Side-chain edits in a minibinder against a bacterial DUF5085 domain-containing protein

The binder covered a patch of strands and adjoining loops on its target, a bacterial DUF5085 domain-containing protein. The strands there present several tyrosines, while the loops contribute polar and acidic side chains. Every structure and outcome described here was predicted by computation, and none was checked in the lab.

Target sequence: MIIEGQSIAYTNVVSKEYYFHYEDMEEAVEHFMSEIATANLTVKGPMFYALKNIPSDENMYVELFMPVNEDKILASETLQFRSYYYVDEMLMKRYKGDYEKLTEQVYGEMLQYMEDNNLNLASPIYHVFSGDESLQYVEVKIAVFNEE

Starting binder, a helical design of 93 residues: SRYEIIIDNAAQHIVEILTFADESGRPVTLEDIENFLGYNAILFARAIAALREDPELLRELLDAIIKKLGNSGDAIKRKAGEVLKILKRKAQQ

Predicted structure:
């Protein structure tokens, strides 16, 4: 079920850009979490990412995001810090299970919904990892606007 | 009128962003405001175009924001003024 009027709204967000083959996602996440630990930051979650390239590409260009408890970063040159991260006017579809199989289906359903409702893409595709870390659901969020 | 709807939508988004920041209990800087507008740039594109054509709409936008905020948020109303200065600058390119 696709839900309108959603947003991404977090405070104290660190982020880093990565480029990797989709099979290496776990390594990218581990590297990101290691950078957060090295910076003495306390994760608040959820982790999310913005997919910046075409979803059919085997290589992913993503920005990984983590809300943290700290309201500044002191000694990191590799992490970006934002006091507020807010994106509005989003569609959302939730899924769980096989990420690789279900992601393409979810994207197709959201694109069809956009076409049926005269909506245009206004952001990268976001994935928010909700629930617990071992069994979670993913919220796919995309910002849209109505063109007249 | 077409501008009336465009101004009301922009006012609503500005109120939502500022309310979120205020509920967080932390100071909002000019950089934070510019980032909010940047992350949501497409939502403000029509308002910026309207302000380019008719700068007097800036007052209508402020009035709409104040009306939506009601009798709370004097600090938020001050921050709304800063948002409008940025939007005015963007309308002038």
């Amino acid at each position: 079920m696709i839900i309108e009027g959603q947003s991404i709204a977090y405070t104290n967000v660190v982020s880093k850009e990565y480029y990797f083959h989709y099979e290496d996602m776990e390594e990218a996440v581990e590297h990101f979490m290691s950078e957060i630990a090295t910076a003495n930051l306390t994760v608040k979650g959820p982790m999310f990412y913005a997919l910046k390239n075409i979803p059919s590409d085997e290589n992913m260009y993503v920005e990984l995001f983590m809300p943290v408890n700290e309201d500044k970063i002191l000694a990191s040159e590799t992490l970006q810090f934002r006091s507020y991260y807010y994106v509005d006017e989003m569609l959302m579809k939730r899924y769980k299970g096989d990420y690789e199989k279900l992601t393409e289906q979810v994207y197709g359903e959201m694109l069809q919904y956009m076409e049926d409702n005269n909506l245009n893409l206004a952001s990268p595709i976001y994935h928010v990892f909700s629930g617990d870390e071992s069994l979670q659901y993913v919220e796919v969020k995309i910002a849209v606007f109505n063109e007249e | 009128s077409r501008y009336e709807i465009i101004i009301d939508n922009a006012a609503q988004h500005i109120v939502e962003i500022l309310t979120f920041a205020d509920e967080s209990g932390r100071p909002v800087t000019l950089e934070d405001i510019e980032n909010f507008l940047g992350y949501n740039a497409i939502l403000f594109a029509r308002a910026i175009a309207a302000l380019r054509e008719d700068p007097e709409l800036l007052r209508e936008l402020l009035d709409a924001i104040i009306k939506k905020l009601g009798n709370s948020g004097d600090a938020i109303k001050r921050k709304a003024g800063e948002v409008l200065k940025i939007l005015k600058r963007k309308a002038q390119q």

Each variant was made from the best design up to that point, called the parent, and compared with it.

The first edit was Arg46Asn, in the binder's third helix, where the arginine only grazed the target's Glu147 and Glu148. It was predicted to be very harmful. The variant could not be placed on the target with confidence, so its contacts were unknown. Losing a positive charge near two glutamates may have mattered, since electrostatic attraction does not require close packing.

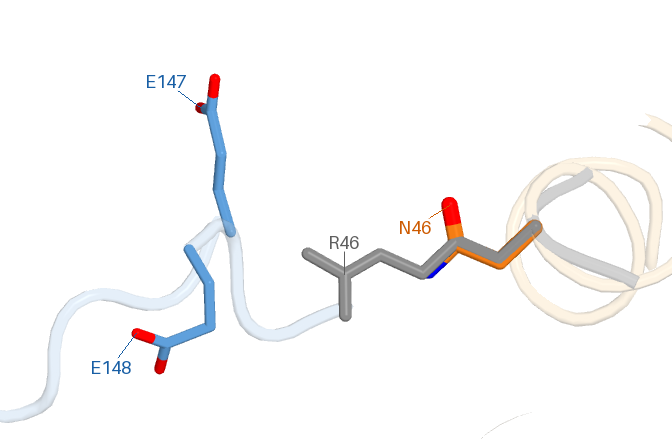
Arg46Asn laid onto the parent's pose near target Glu147 and Glu148, with the old side chain in gray, the new one in orange and target residues in blue. Dashes in these pictures mark polar contacts in a single prediction; the text follows the consensus of the predictions, so the two can differ.

Arg26Phe changed the loop after the binder's first helix. The arginine hydrogen-bonded to target Asn12 and Ser83, rested against Asp71, and bonded through its backbone to Tyr84. Computed binding went down sharply, and no reliable arrangement of the complex emerged. A phenyl ring cannot replace arginine's side-chain hydrogen bonds, which probably made it a poor match for this polar spot.

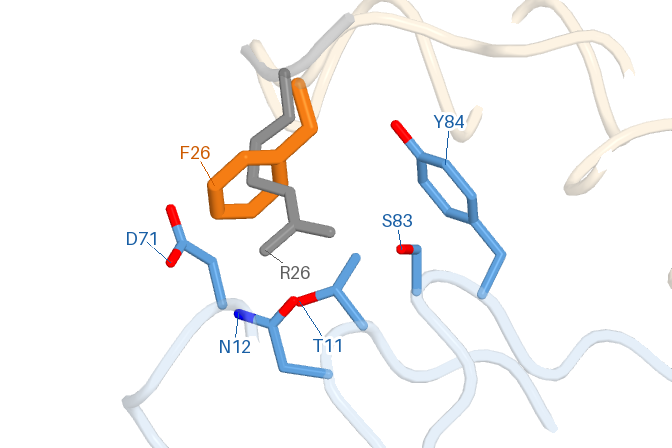
Arg26Phe with target Thr11, Asn12, Asp71, Ser83 and Tyr84.

In the third helix, Leu43Phe replaced a leucine that lay against target Asp88 and Glu89. The modelled interface deteriorated. The binder's position became uncertain, so it is only a guess that the larger, stiffer ring fitted badly beside that acidic loop.

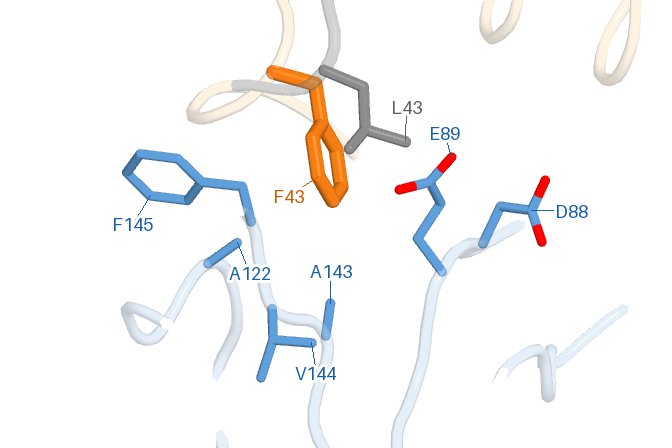
Leu43Phe among target residues including Asp88, Glu89, Ala122 and Phe145.

Ser24Met altered a first-helix serine in marginal contact with target Thr11 and Tyr84. This edit was predicted to be harmful. There was no trustworthy pose to inspect, but a long, nonpolar side chain may have been hard to accommodate where a small, polar one had been.

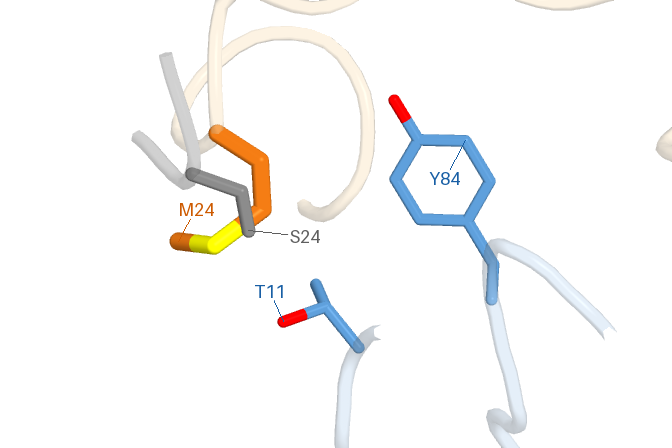
Ser24Met beside target Thr11 and Tyr84.

Arg46Gln returned to the binder arginine at the fringe of target Glu147 and Glu148. Computed binding went down, though less steeply than with asparagine. The complex was again poorly defined. Both amides are polar but neutral, which suggested that hydrogen-bonding ability alone could not stand in for the charge.

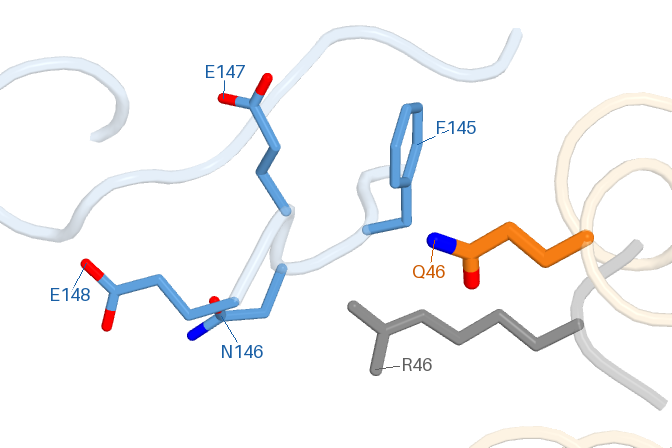
Arg46Gln with target Phe145, Asn146, Glu147 and Glu148.

Ile42Tyr replaced a third-helix isoleucine that sat on target Ala122 and Phe145. It was predicted to be harmless but brought no advantage, and the parent stayed. The tyrosine touched target Ala122 and Ala143 and hydrogen-bonded to the backbone of Asp88. Elsewhere, binder Ser24 gained a hydrogen bond to target Tyr84, while target Asp88 lost its hydrogen bond with binder His13 and its contact with binder Leu43. The gains and losses may simply have cancelled.

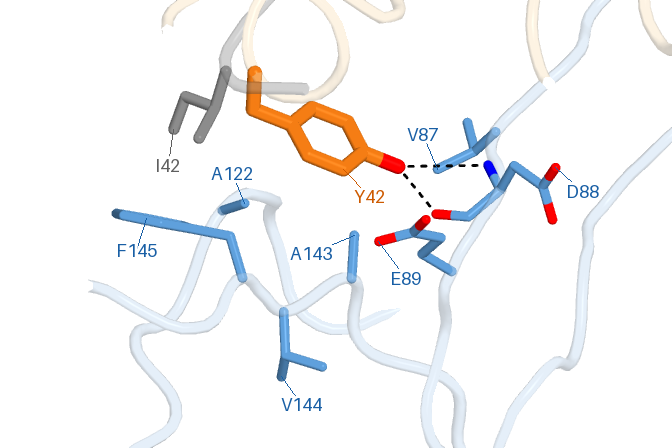
Ile42Tyr among target residues including Asp88, Ala122, Ala143 and Phe145.

With Ser24Ile, the serine that brushed target Thr11 and Tyr84 became a branched hydrophobic residue. The modelled interface deteriorated badly, leaving no dependable placement. Together with the methionine result, this pointed to limited tolerance for nonpolar bulk here. Isoleucine branches close to the backbone, which could explain its heavier penalty in a helix.

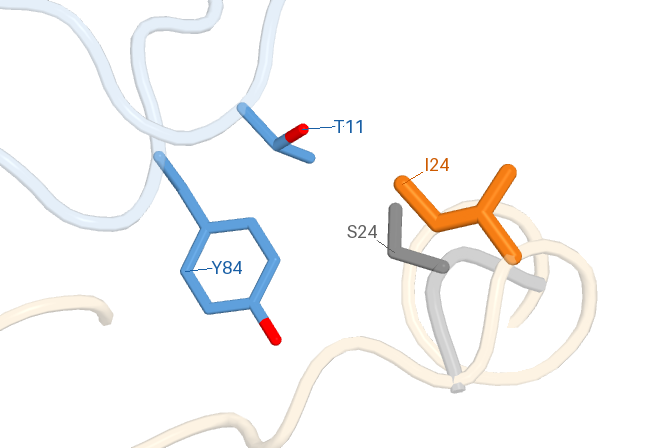
Ser24Ile laid onto the parent's pose, next to target Thr11 and Tyr84.

Asp32Leu changed a second-helix aspartate that leaned on target Tyr84. Computed binding fell a long way. Leucine is ordinarily a reasonable neighbor for an aromatic ring, and without a credible pose the contacts could not explain the result. The aspartate's small size or charge may have helped maintain the local structure.

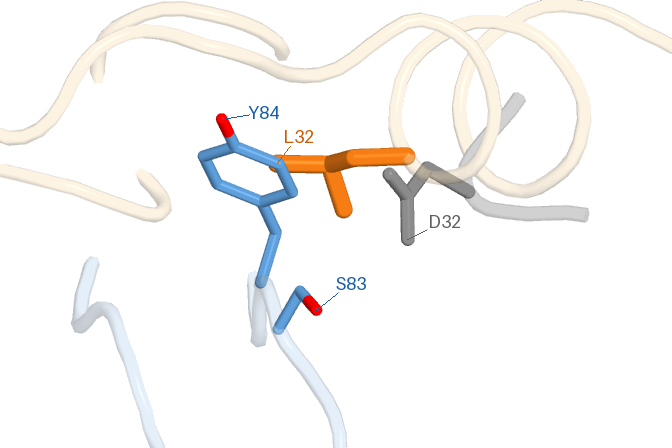
Asp32Leu superimposed on the parent's pose, with target Ser83 and Tyr84.

Further along the second helix came Tyr39Gln. The binder's tyrosine hydrogen-bonded to target Arg82 and lay against both Arg82 and Tyr85. The modelled interface improved greatly, and this variant became the parent. Glutamine kept the Tyr85 contact and exchanged the Arg82 interactions for a hydrogen bond to the backbone of target Tyr86. An amide pairs well with exposed strand backbone, which is probably a steadier anchor than a flexible arginine. The gain came even though binder Leu43 lost contact with target Asp88 and binder Glu16 now sat near the like-charged target Glu89.

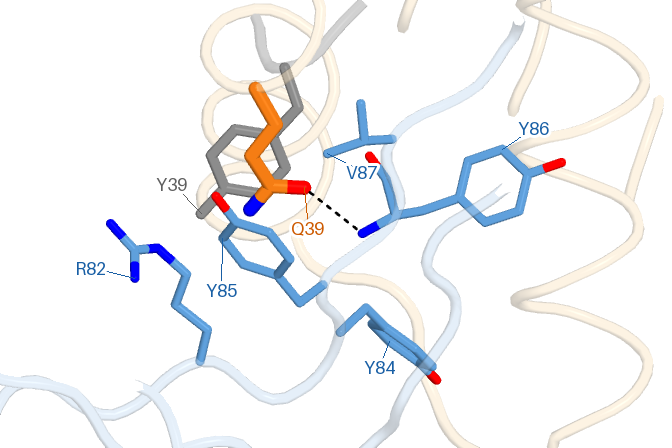
Tyr39Gln with target Arg82, Tyr84, Tyr85, Tyr86 and Val87.

Glu16Arg reversed the charge of that first-helix glutamate, which lay close to target Asp88 and Glu89. Computed binding went up substantially, and the edit was carried forward alongside Tyr39Gln. The arginine formed salt bridges with both acids and rested on target Tyr86. Turning repulsion into attraction most likely outweighed the accompanying losses: the hydrogen bonds from binder His13 and Asn40 to target Asp88, and the contact of binder Leu43 with target Glu89.

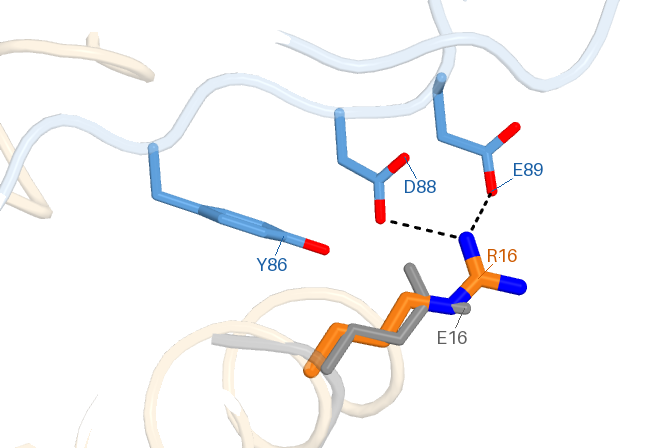
Glu16Arg with target Tyr86, Asp88 and Glu89.

Ile6Arg/Arg16Tyr combined two edits in the first helix. Ile6 had no consistent contact with the target, whereas Arg16 touched target Tyr86 and paired with Asp88 and Glu89. The combination was predicted to be very harmful. Arg6 found no steady partner on the target either, and Tyr16 lay against target Tyr86 and Asp88 without the salt bridges. Their loss is the likeliest cause, although an effect of Ile6Arg on the binder's own fold could not be separated out.

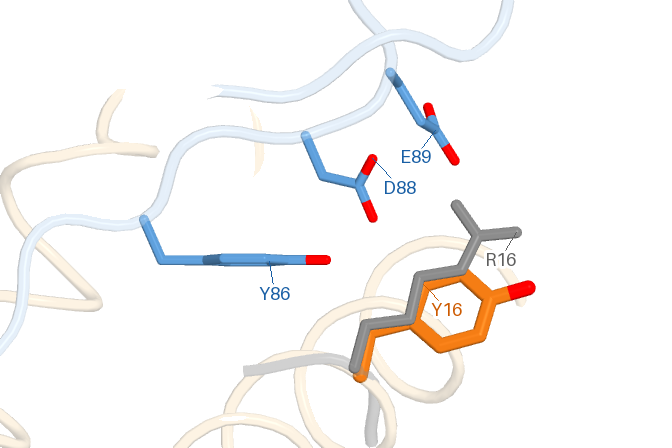
Arg16Tyr with target Tyr86, Asp88 and Glu89.

Arg46Lys was made in a parent whose Arg46 now rested on target Phe145. Computed binding was essentially unchanged, and arginine was retained. Lysine made the same contact. Its acceptance, after the predicted harm from both amides, fitted a preference for a long, positive side chain near the target's acidic end, though the amides had been tried in an earlier parent.

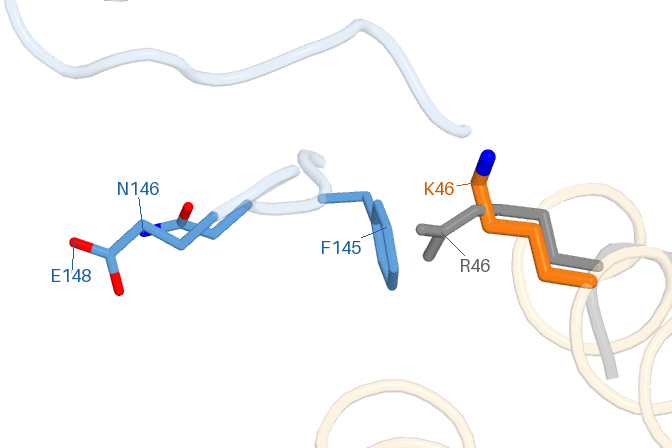
Arg46Lys beside target Phe145, Asn146 and Glu148.

Pro27Arg replaced a binder loop proline that scarcely reached target Tyr84. The modelled interface neither improved nor deteriorated appreciably, so the edit was not kept. Arg27 hydrogen-bonded through its backbone to target Tyr84, and binder Arg26 shifted its bond from the backbone of target Ser83 to the side chain. The new arginine side chain had no evident partner, which may be why so little changed.

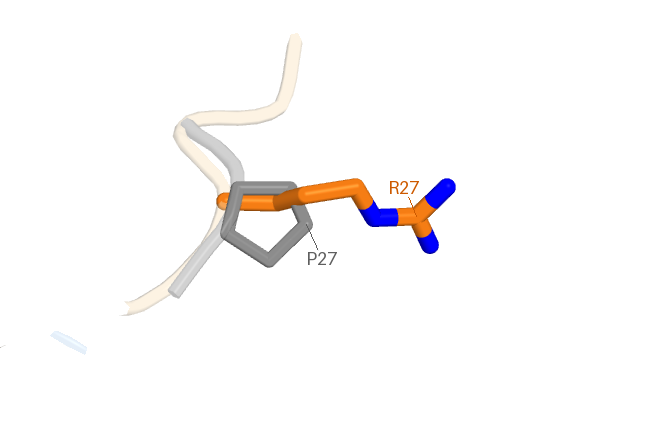
Pro27Arg, with no target residue near enough to be drawn.

His13Phe exchanged a first-helix histidine that touched target Glu89. A large drop in computed binding followed. The phenylalanine lay against target Asp88 instead. Binder Asn40 regained its hydrogen bond to that residue's backbone, but binder Arg16 came off target Tyr86, and binder Gln39 lost a hydrogen bond it had been making to the backbone of target Tyr84. A wholly nonpolar ring probably suited the acidic loop poorly and disturbed its neighbors.

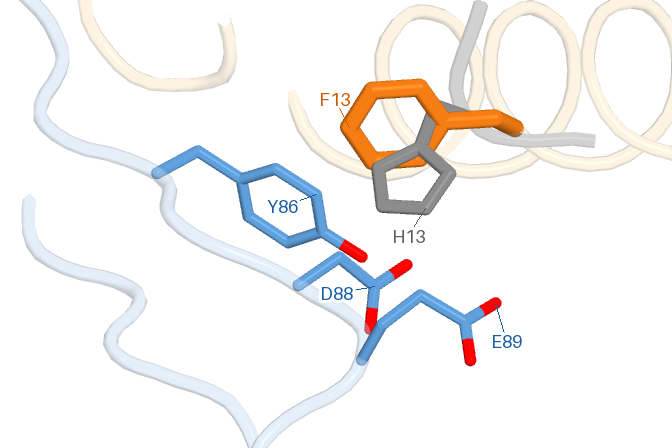
His13Phe near target Tyr86, Asp88 and Glu89.

Ile17Phe/Arg26Lys paired a first-helix edit with a loop edit. In the parent, Ile17 sat on target Tyr86, while Arg26 hydrogen-bonded to target Asn12 and the backbone of Ser83. The pair was predicted to be helpful, and both edits were kept. Phe17 reached target Tyr84 as well as Tyr86, although binder Phe36 lost its own Tyr84 contact. Lys26 preserved the Asn12 hydrogen bond, lay along target Thr11, Asn12, Ser83 and Tyr84, and bonded to Tyr84 through its backbone. Broader aromatic packing, a closer-fitting loop or both could account for the gain, since neither edit was tried alone.

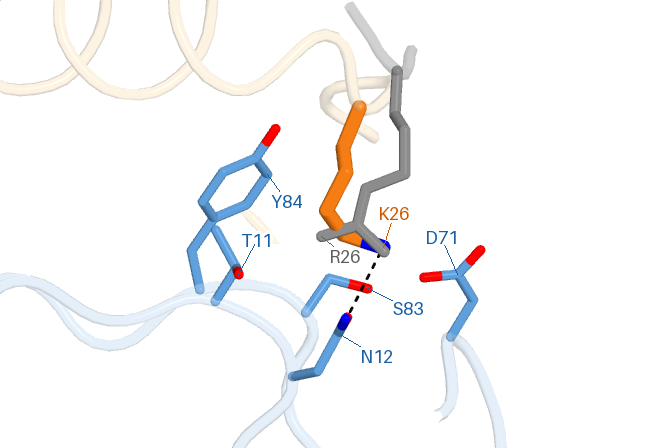
Arg26Lys with target Thr11, Asn12, Asp71, Ser83 and Tyr84.

The best design overall carried Glu16Arg/Ile17Phe/Arg26Lys/Tyr39Gln. Its computed binding was far better than that of the starting binder, and its interface was modelled with confidence.

Final sequence: SRYEIIIDNAAQHIVRFLTFADESGKPVTLEDIENFLGQNAILFARAIAALREDPELLRELLDAIIKKLGNSGDAIKRKAGEVLKILKRKAQQ

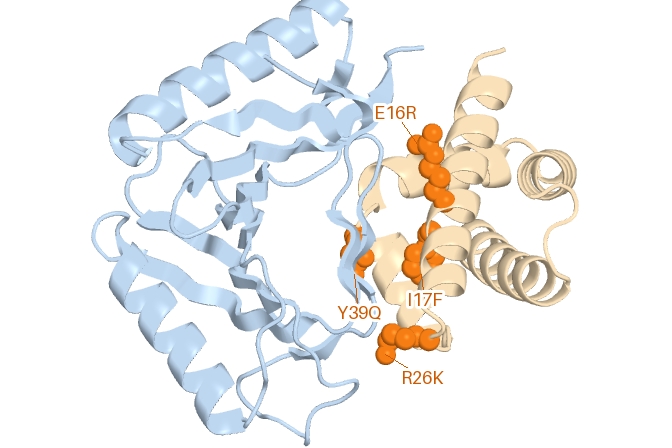
The whole final complex, with the target in pale blue, the binder in pale orange and the side chains that differ from the start as orange spheres.

For this target, the predictions favored a largely nonpolar cover over its Tyr84 and Tyr86, supplied in the final binder by Phe17, Phe20, Ala21, Val28 and Phe36. The largest gains came from polar residues around that cover: glutamine at binder position 39, which joined Asn40 in bonding to the target's strand backbone, and arginine at position 16, facing target Asp88 and Glu89. Long, positive side chains were also favored at binder positions 26 and 46, where either arginine or lysine served. Position 42 accepted isoleucine or tyrosine against target Ala122, and position 27 accepted proline or arginine.

The predictions argued against an acid at binder position 16, neutral amides at 46, nonpolar bulk at 24 and leucine in place of Asp32. They also disfavored phenylalanine at positions 13, 26 and 43, all of which faced polar or acidic loops. The only added ring that was carried forward lay on the target's tyrosines.